What a nanobody needs to hold a GH3 family domain-containing protein

The target is a GH3 family domain-containing protein from Streptomyces melanogenes, possibly one domain of it.
Target sequence: LSNTAGERLRDAHVLRALTTALAGGGLELRNTACRVRRDGRGTPAYEFALAPHTPWTDDETDRFLGRLDRALGDESPGYRRARAERRLGAPTALRLPADAFARDWQESVAGGIRPTQVKDRLFRQDPAQWRRLTGRTPE
Starting nanobody sequence: EVQLVESGGGLVQTGGSLRLSCTASGSMSKLDRMGWYRQVPGTQYELVAGIDSDGITVYEDSVKGRFTISRDNAKNTLYLQMNSLKPEDTGMYYCAGQPYLGGDWSWGQGTQVTVSS

A model of the two together, with the target as the first chain:
Amino acid sequence: LSNTAGERLRDAHVLRALTTALAGGGLELRNTACRVRRDGRGTPAYEFALAPHTPWTDDETDRFLGRLDRALGDESPGYRRARAERRLGAPTALRLPADAFARDWQESVAGGIRPTQVKDRLFRQDPAQWRRLTGRTPE
Amino acid sequence: EVQLVESGGGLVQTGGSLRLSCTASGSMSKLDRMGWYRQVPGTQYELVAGIDSDGITVYEDSVKGRFTISRDNAKNTLYLQMNSLKPEDTGMYYCAGQPYLGGDWSWGQGTQVTVSS
């Protein structure tokens, strides 16, 4: 459960929304994770790390994010409300190479990751885990 | 819903070999990452070996050179070839697989491997 601004998103909500946002568009996404990021005014928004099989264009990414935003609102009334009331910003994306999640997995195994830590989660708020996956420092 | 069923465990002497198999009830091509985990009762699970849909492999240091993971999507089966077995390899071995898009991992019920001196 992710709940920063009343959205109350569960993994299942996000997975269904991702599936809907990908439908009919000819886009293929291998893997993804997300976290809440805050802008300079402190407004939270979901940031999605996307690892498609083939790189997406800027236009494809923007249209995907628009469909994703709508689908998240359809899955969660709290998300729709938080967006409408500007308590939550629109989702954003970081595009990663297709093998980013495999490399992250290899690095976690080499570092002696305990079994509970090898269960990849859709919501990855921990800064160290995000940096390992994306190469970016949160915030 | 993918169900995973392991087989091939058993009792073997130090230096021996075993081949574990994991058969998926649904299409294994829908799984991106798959792996073998092991646990000695009362301890934490550890990833022994993993393979993804592109064939990229990972191995725990203690099994490198002795274990080989492989994946045959046509047979809907994941394998672990275990050579030069040691008593320290004793444990319950679980097959696990994760679908694309960061979905939840599925786990098998496990198969026992016991290596005697």
Everything said here about structures and effects is a plausible but untested prediction, computed from a structural model and not measured.

Trial 1. The starting nanobody is the current lead. What happens when it takes four mutations together: Arg33 to Lys in the first binding loop (CDR1), Asp54 to Asn and Ile56 to Val in the second (CDR2), and Gly102 to Tyr in the third (CDR3)?

Prediction: computed binding goes up, and all four mutations are carried forward. Gly102 offers only a backbone hydrogen bond to the target's Asn31. Tyr102 lies against the target's Leu15, Thr32, Asp120, Arg121 and Leu122, and its side chain hydrogen-bonds to the backbone of Thr32. Lys33 keeps the contact with the target's Trp105 but loses Arg33's salt bridge to Asp120. Asn54 gives up Asp54's salt bridge to the target's Arg30, while Val56 settles against Ala102. The large new tyrosine contact may outweigh the lost charge pairs, but the four mutations are not separated.

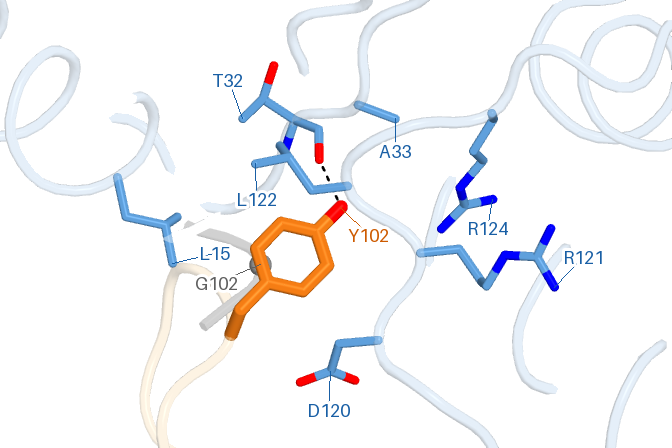
Close-up of Gly102 to Tyr, with the old side chain gray, the new one orange and the target's residues blue, including Leu15, Thr32, Asp120 and Leu122. Dashes in these pictures mark polar contacts in a single prediction; the discussion ignores those that don't recur across predictions.

Trial 2. Asn54 to Asp in CDR2 restores an acid, and Tyr100 to Gln in CDR3 swaps a ring for an amide. Where does the pair leave the nanobody?

Prediction: computed binding stays about the same, so the current lead does not change. Asp54 regains a salt bridge with the target's Arg30, and the binder's Asp32 and Asp52 do likewise. Against that, Tyr100 had stacked on Arg30 and hydrogen-bonded to it, whereas Gln100 only grazes Leu29, Arg30 and His53. Ser53 also loses its hydrogen bond to Arg30, and the whole pose shifts. The regained charge pairs and the lost contacts perhaps cancel out.

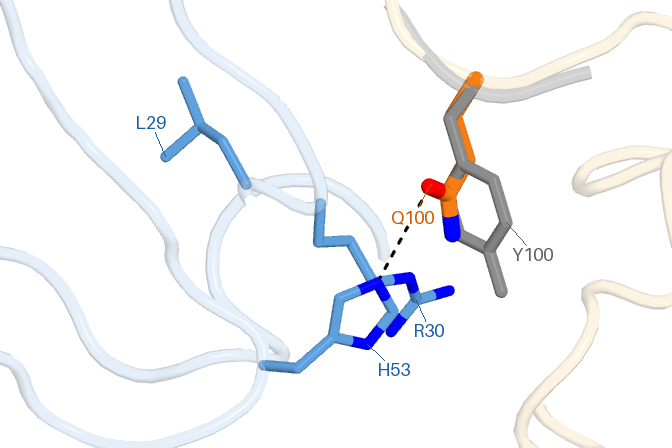
Close-up of Tyr100 to Gln beside the target's Leu29, Arg30 and His53.

Trial 3. What do four mutations do at once: Ser53 to Gly and Asn54 to Glu in CDR2, with Tyr100 to Glu and Tyr102 to Gly in CDR3?

Prediction: the nanobody is less likely to bind, by the model, and the mutations are dropped. In the current lead, Ser53 and Tyr100 both hydrogen-bond to the target's Arg30, and Tyr102 covers the patch from Leu15 to Leu122. The model gives no trustworthy placement for the variant, so its new contacts cannot be read. Glycine at 102 has no side chain to cover that patch, which probably hurts, though the other three changes may share the blame.

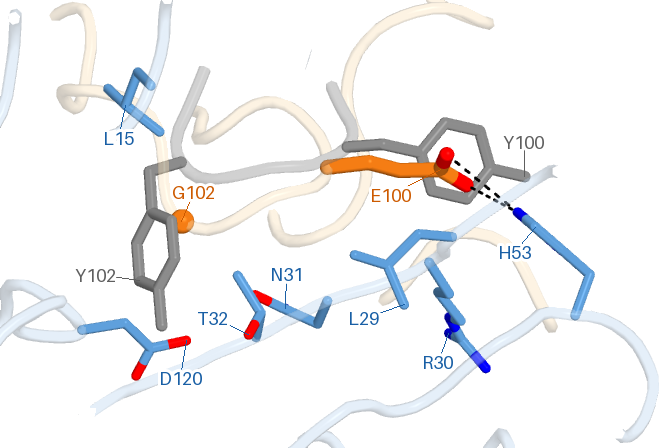
Close-up of Tyr102 to Gly and Tyr100 to Glu near the target's Leu15, Arg30, Thr32 and Asp120.

Trial 4. Tyr102 to Phe, in CDR3, removes a single hydroxyl and keeps the ring. How much does that matter?

Prediction: computed binding goes down by a large margin, and Tyr102 stays. In the current lead its ring rests on Leu15, Asp120, Arg121 and Leu122 of the target, while its side chain hydrogen-bonds to the backbone of Thr32. Phenylalanine can still offer a ring but cannot make that hydrogen bond, which is the likeliest reason for the fall. The model finds no dependable pose to confirm it.

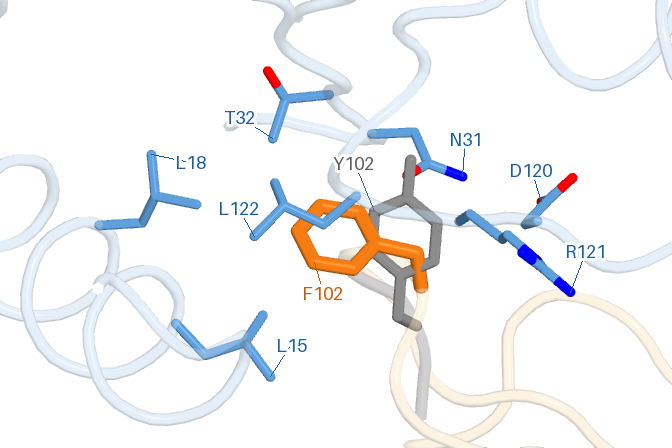
Close-up of Tyr102 to Phe beside the target's Leu15, Thr32, Asp120 and Leu122.

Trial 5. Asp32 to Asn, in CDR1, trades a charged side chain for a neutral one of nearly the same size. Does the target notice?

Prediction: computed binding goes up sharply, and Asn32 joins the current lead. The contacts do not explain why. Asp32 hydrogen-bonds to the target's Asn31, and Asn32 merely brushes it. The one listed gain is elsewhere, a hydrogen bond from the backbone of the binder's Leu47 to the target's Thr116.

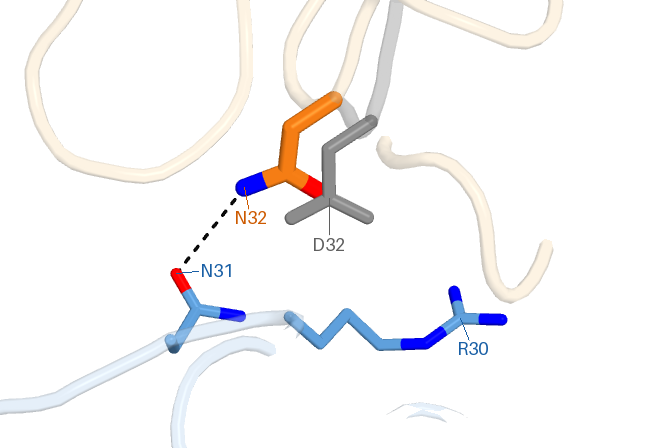
Close-up of Asp32 to Asn beside the target's Arg30 and Asn31.

Trial 6. What if the charge at CDR1 position 33 is reversed, Lys33 to Glu?

Prediction: the nanobody is far less likely to bind, by the model, and Lys33 is kept. In the current lead Lys33 lies against the target's Trp105 and forms a salt bridge with Asp120. Glutamate would bring a negative charge towards that negative residue, so repulsion is a reasonable inference. No reliable pose emerges for the variant.

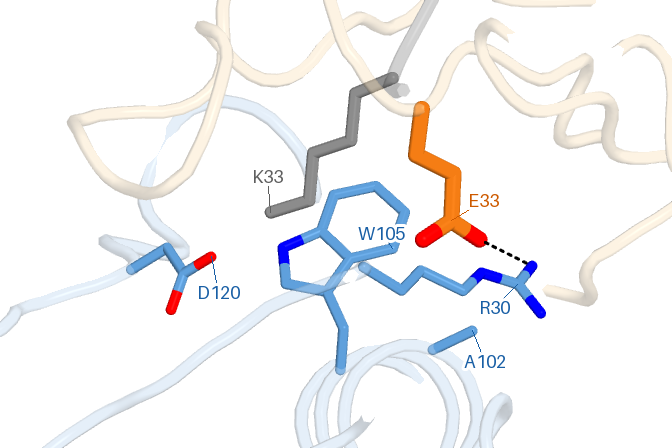
Close-up of Lys33 to Glu near the target's Arg30, Ala102, Trp105 and Asp120.

Trial 7. Ser53 to Gln, in CDR2, lengthens a small polar side chain. Is there room for it?

Prediction: a steep drop in computed binding, and Ser53 remains. Serine hydrogen-bonds to the target's Arg30. Glutamine is also polar, so its greater size is the more likely problem, but the model cannot place the variant with confidence.

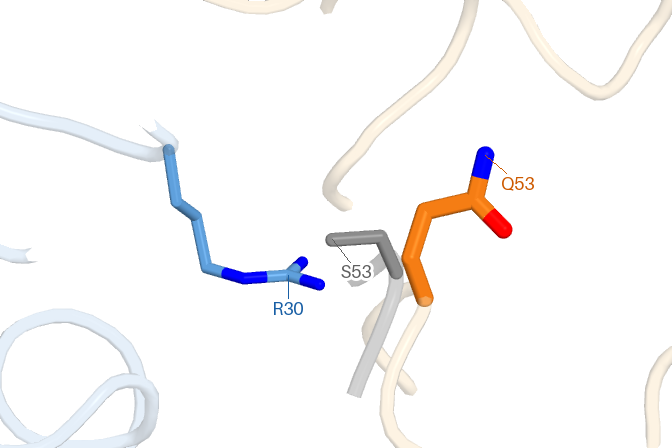
Close-up of Ser53 to Gln beside the target's Arg30.

Trial 8. Asn32 to Tyr puts a large ring in CDR1, and Thr57 to Ala trims CDR2. What comes of the two together?

Prediction: computed binding goes down greatly, and neither mutation is kept. Asn32 only skims the target's Asn31, so little contact is there to lose. Thr57 hydrogen-bonds to Gln106 through its backbone, which alanine also has. Tyrosine's bulk is therefore one suspect, but the trial does not separate the two, and the variant has no settled pose.

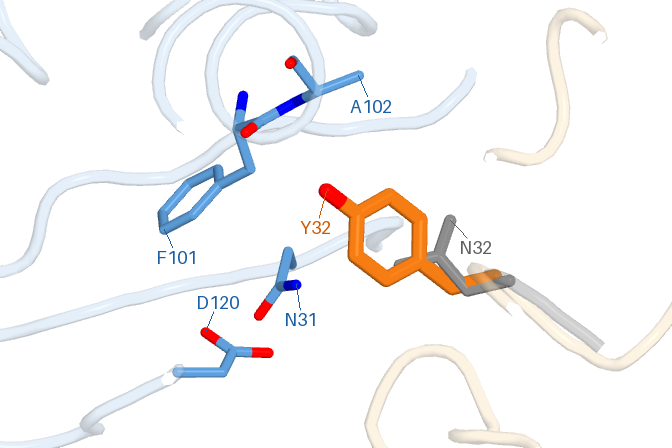
Close-up of Asn32 to Tyr near the target's Asn31, Phe101, Ala102 and Asp120.

Trial 9. Can a bigger aromatic ring serve at CDR3 position 102, with Tyr102 to Trp?

Prediction: far less likely to bind, by the model; the current lead stands. There, Tyr102 hydrogen-bonds through its side chain to the backbone of both Thr32 and Arg121 on the target, and lies on Leu15, Asp120 and Leu122. Tryptophan is aromatic too, but it is bulkier and lacks the hydroxyl, and either difference could be the cause. The model offers no firm pose.

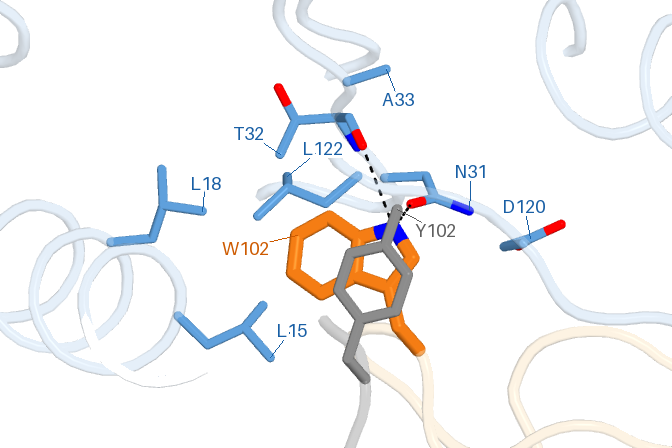
Close-up of Tyr102 to Trp beside the target's Leu15, Thr32, Asp120 and Leu122.

Trial 10. Lys33 to Arg keeps the positive charge in CDR1, while Tyr102 to Pro replaces the CDR3 ring. What does this pair do?

Prediction: computed binding falls a long way, and both mutations are set aside. Arginine could in principle still pair with the target's Asp120. Proline has neither tyrosine's aromatic ring nor its hydroxyl, so it probably accounts for much of the loss, though the pair is not split and the pose is uncertain.

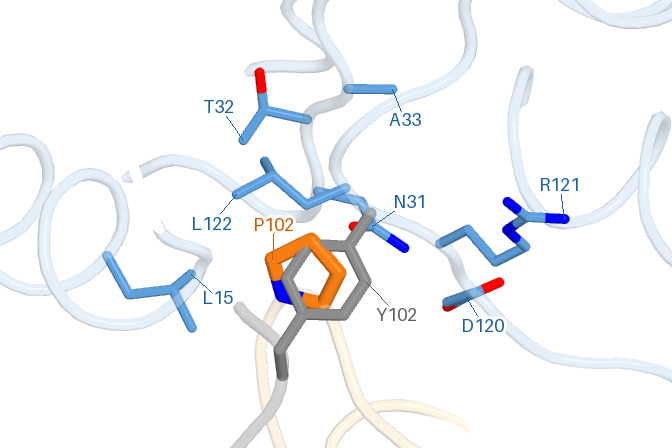
Close-up of Tyr102 to Pro near the target's Leu15, Thr32, Asp120, Arg121 and Leu122.

Trial 11. Asn54 to Asp adds a charge in CDR2, and Leu101 to Val shortens a greasy side chain in CDR3. What follows?

Prediction: the variant is much less likely to bind, by the model, and is not adopted. Asn54 hydrogen-bonds to the target's Arg30 and rests on Asp99; Leu101 sits on Leu29 and Asn31. An acid at 54 would stand near the acid Asp99, and valine would fill less space than leucine. Either may contribute, and without a confident pose the model cannot say which.

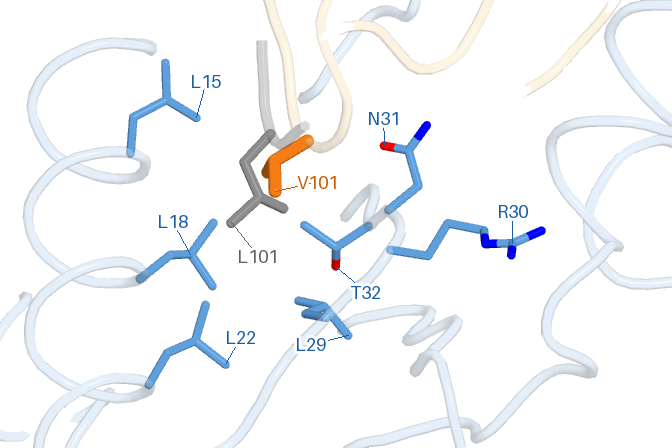
Close-up of Leu101 to Val near the target's Leu22, Leu29, Arg30 and Asn31.

Trial 12. Two CDR3 tyrosines lose their hydroxyls together: Tyr100 to Phe and Tyr102 to Phe. What is the result?

Prediction: computed binding goes down heavily, and both tyrosines stay. Tyr100 lies against the target's Arg30 and His53, a contact a plain ring might partly keep. Tyr102 stands to lose its hydrogen bonds to the backbone of Thr32 and Arg121. The same change at 102 alone also fell far in trial 4, so it may well dominate here; the effect at 100 remains unknown.

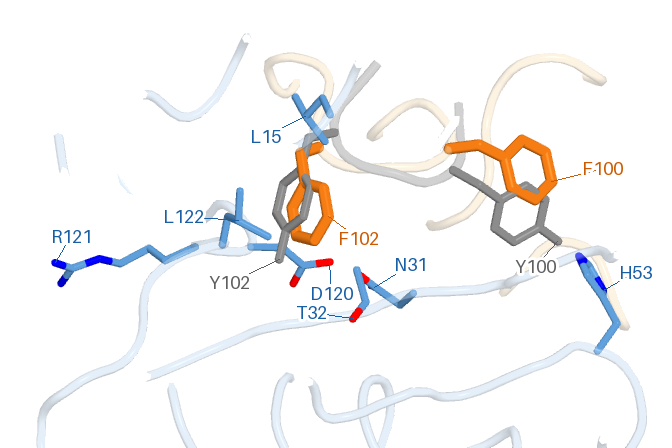
Close-up of Tyr102 to Phe and Tyr100 to Phe near the target's Leu15, Thr32, His53 and Arg121.

Trial 13. Ser53 to Tyr enlarges CDR2, and Leu101 to Met swaps one greasy side chain for a more flexible one in CDR3. Does the target accept them?

Prediction: far less likely to bind, by the model, so the current lead is unchanged. Ser53's hydrogen bond to the target's Arg30 is at stake, as is Leu101's contact with Leu29 and Asn31. Tyrosine is much larger than serine, and size is again a fair suspicion at 53. What methionine does by itself cannot be told, and the pose is unreliable.

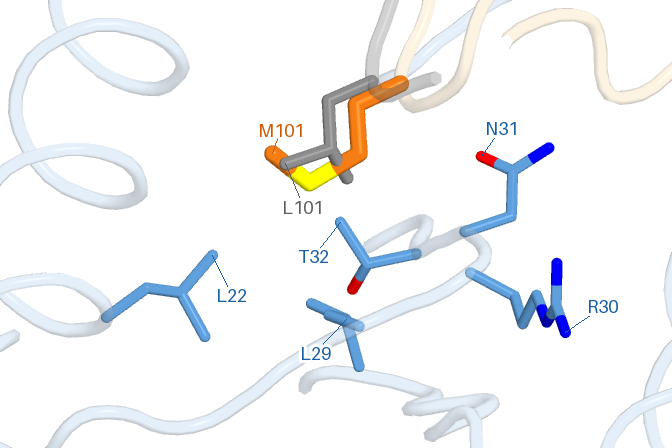
Close-up of Leu101 to Met near the target's Leu22, Leu29, Arg30 and Asn31.

Trial 14. What if four positions turn greasier: Lys33 to Ile in CDR1, with Ile51 to Phe, Asn54 to Trp and Tyr59 to Val in and around CDR2?

Prediction: computed binding drops steeply, and none of the four is kept. Isoleucine cannot form Lys33's salt bridge with the target's Asp120, and tryptophan is far bulkier than the asparagine that hydrogen-bonds to Arg30. Ile51 and Tyr59 make only slight contacts in the current lead. Lost charge and added bulk are both plausible causes, but the model settles on no pose and the mutations are not separated.

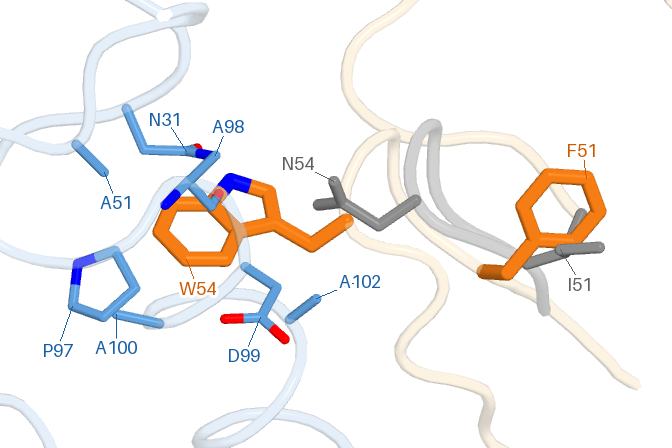
Close-up of Asn54 to Trp and Ile51 to Phe, with the variant laid onto the earlier design's pose, near the target's Asn31, Pro97, Asp99 and Ala102.

Trial 15. Ser53 to Glu and Val56 to Met change CDR2, while Tyr100 to Asp and Tyr102 to Ser change CDR3. How does the set fare?

Prediction: much less likely to bind, by the model, and the set is discarded. Both CDR3 rings disappear, and with them the cover over the target's Arg30 and His53 on one side and Leu15 and Leu122 on the other. Serine keeps a hydroxyl but is too small to replace tyrosine's ring, a likely part of the loss. The shares of the other three stay unknown, as does the pose.

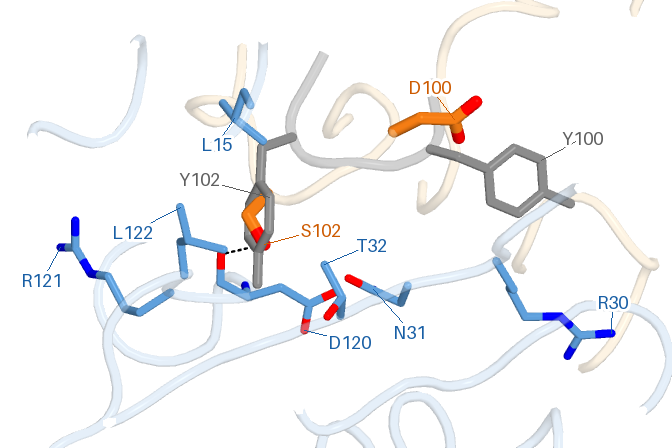
Close-up of Tyr102 to Ser and Tyr100 to Asp near the target's Leu15, Arg30, Thr32 and Asp120.

Trial 16. Two neighbours in CDR2 change: Gly55 to Glu and Val56 to Tyr. What does the target make of them?

Prediction: computed binding goes up, and both mutations enter the current lead. Val56 touches the target's Ala102 and Gln106. Tyr56 keeps those, adds Asp99 and Arg103, and hydrogen-bonds to Asp99. The binder's Val58 also gains contact with Pro115. Position 55 has no steady contact before or after, so the larger, polar-tipped ring at 56 is the likelier source of the gain, though Glu55 is not ruled out.

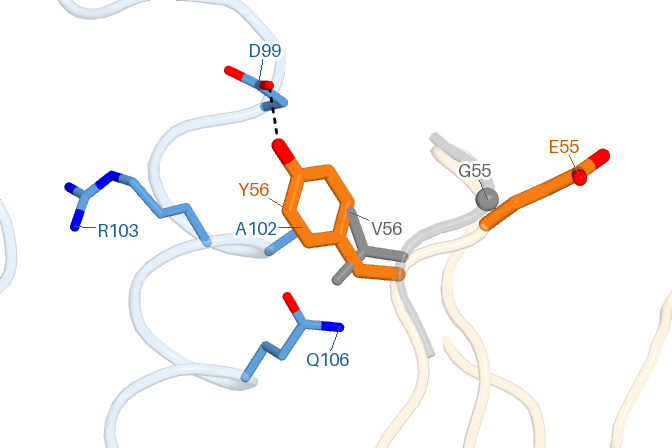
Close-up of Val56 to Tyr and Gly55 to Glu beside the target's Asp99, Ala102, Arg103 and Gln106.

Trial 17. Val58 to Phe, in CDR2, puts a ring where a small greasy side chain sits. Does more surface help?

Prediction: computed binding goes down by a wide margin, and Val58 is retained. Valine nestles against the target's Trp105, Val109 and Pro115. Phe58 touches Trp105 and Gln106, and the pose shifts. Some contacts appear, such as Ser53 on Arg30, but the salt bridge from the binder's Glu46 to Arg114 and Leu47's backbone hydrogen bond to Thr116 both vanish. The ring is probably too large for this spot.

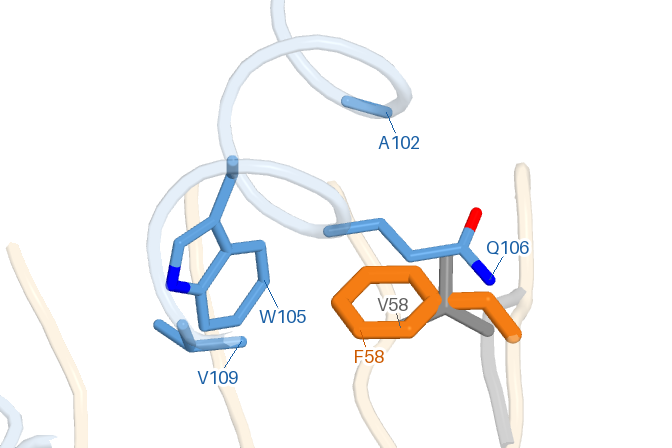
Close-up of Val58 to Phe, with the old binder laid onto the new pose, near the target's Ala102, Trp105, Gln106 and Val109.

The overall best is the design from trial 16, with computed binding far above the start. It differs from the start by Asn32, Lys33, Asn54, Glu55, Tyr56 and Tyr102.
Final nanobody sequence: EVQLVESGGGLVQTGGSLRLSCTASGSMSKLNKMGWYRQVPGTQYELVAGIDSNEYTVYEDSVKGRFTISRDNAKNTLYLQMNSLKPEDTGMYYCAGQPYLYGDWSWGQGTQVTVSS

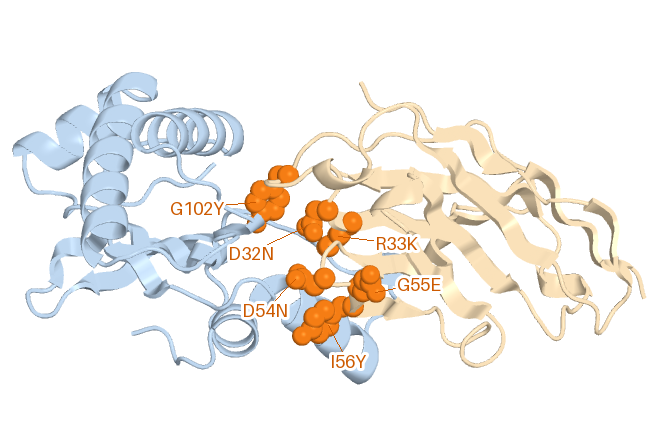
The whole final complex, with the target pale blue, the binder pale orange and the side chains that differ from the start shown as orange spheres.

What, then, does this target want from a binder? The predictions favor tyrosine at 102 most clearly: it needs both a ring and a hydroxyl, for phenylalanine and tryptophan each fall far when tried alone, and glycine, proline and serine fail in company. At 33 they favor a positive side chain that can meet Trp105 and Asp120; glutamate alone is strongly disfavored. At 53 they favor small, polar serine, since glutamine alone fails and every other replacement fails within a group. At 58 they favor compact, greasy valine over phenylalanine.

Other lessons are looser. Asparagine at 32 brings a large predicted gain that its contacts do not explain. Tyrosine at 56 looks useful against Asp99, Ala102, Arg103 and Gln106, but it arrives together with Glu55. Leucine at 101 suits the greasy contact with Leu29, though valine and methionine are tried only alongside other mutations. Tyr100 covers Arg30, yet glutamine there, paired with Asp54, leaves computed binding about level, so that position may be more forgiving. Asparagine at 54 is kept, but no trial tests it alone. Above all, the predictions advise against trimming Tyr102, reversing the charge at 33, or adding bulk at 53 and 58.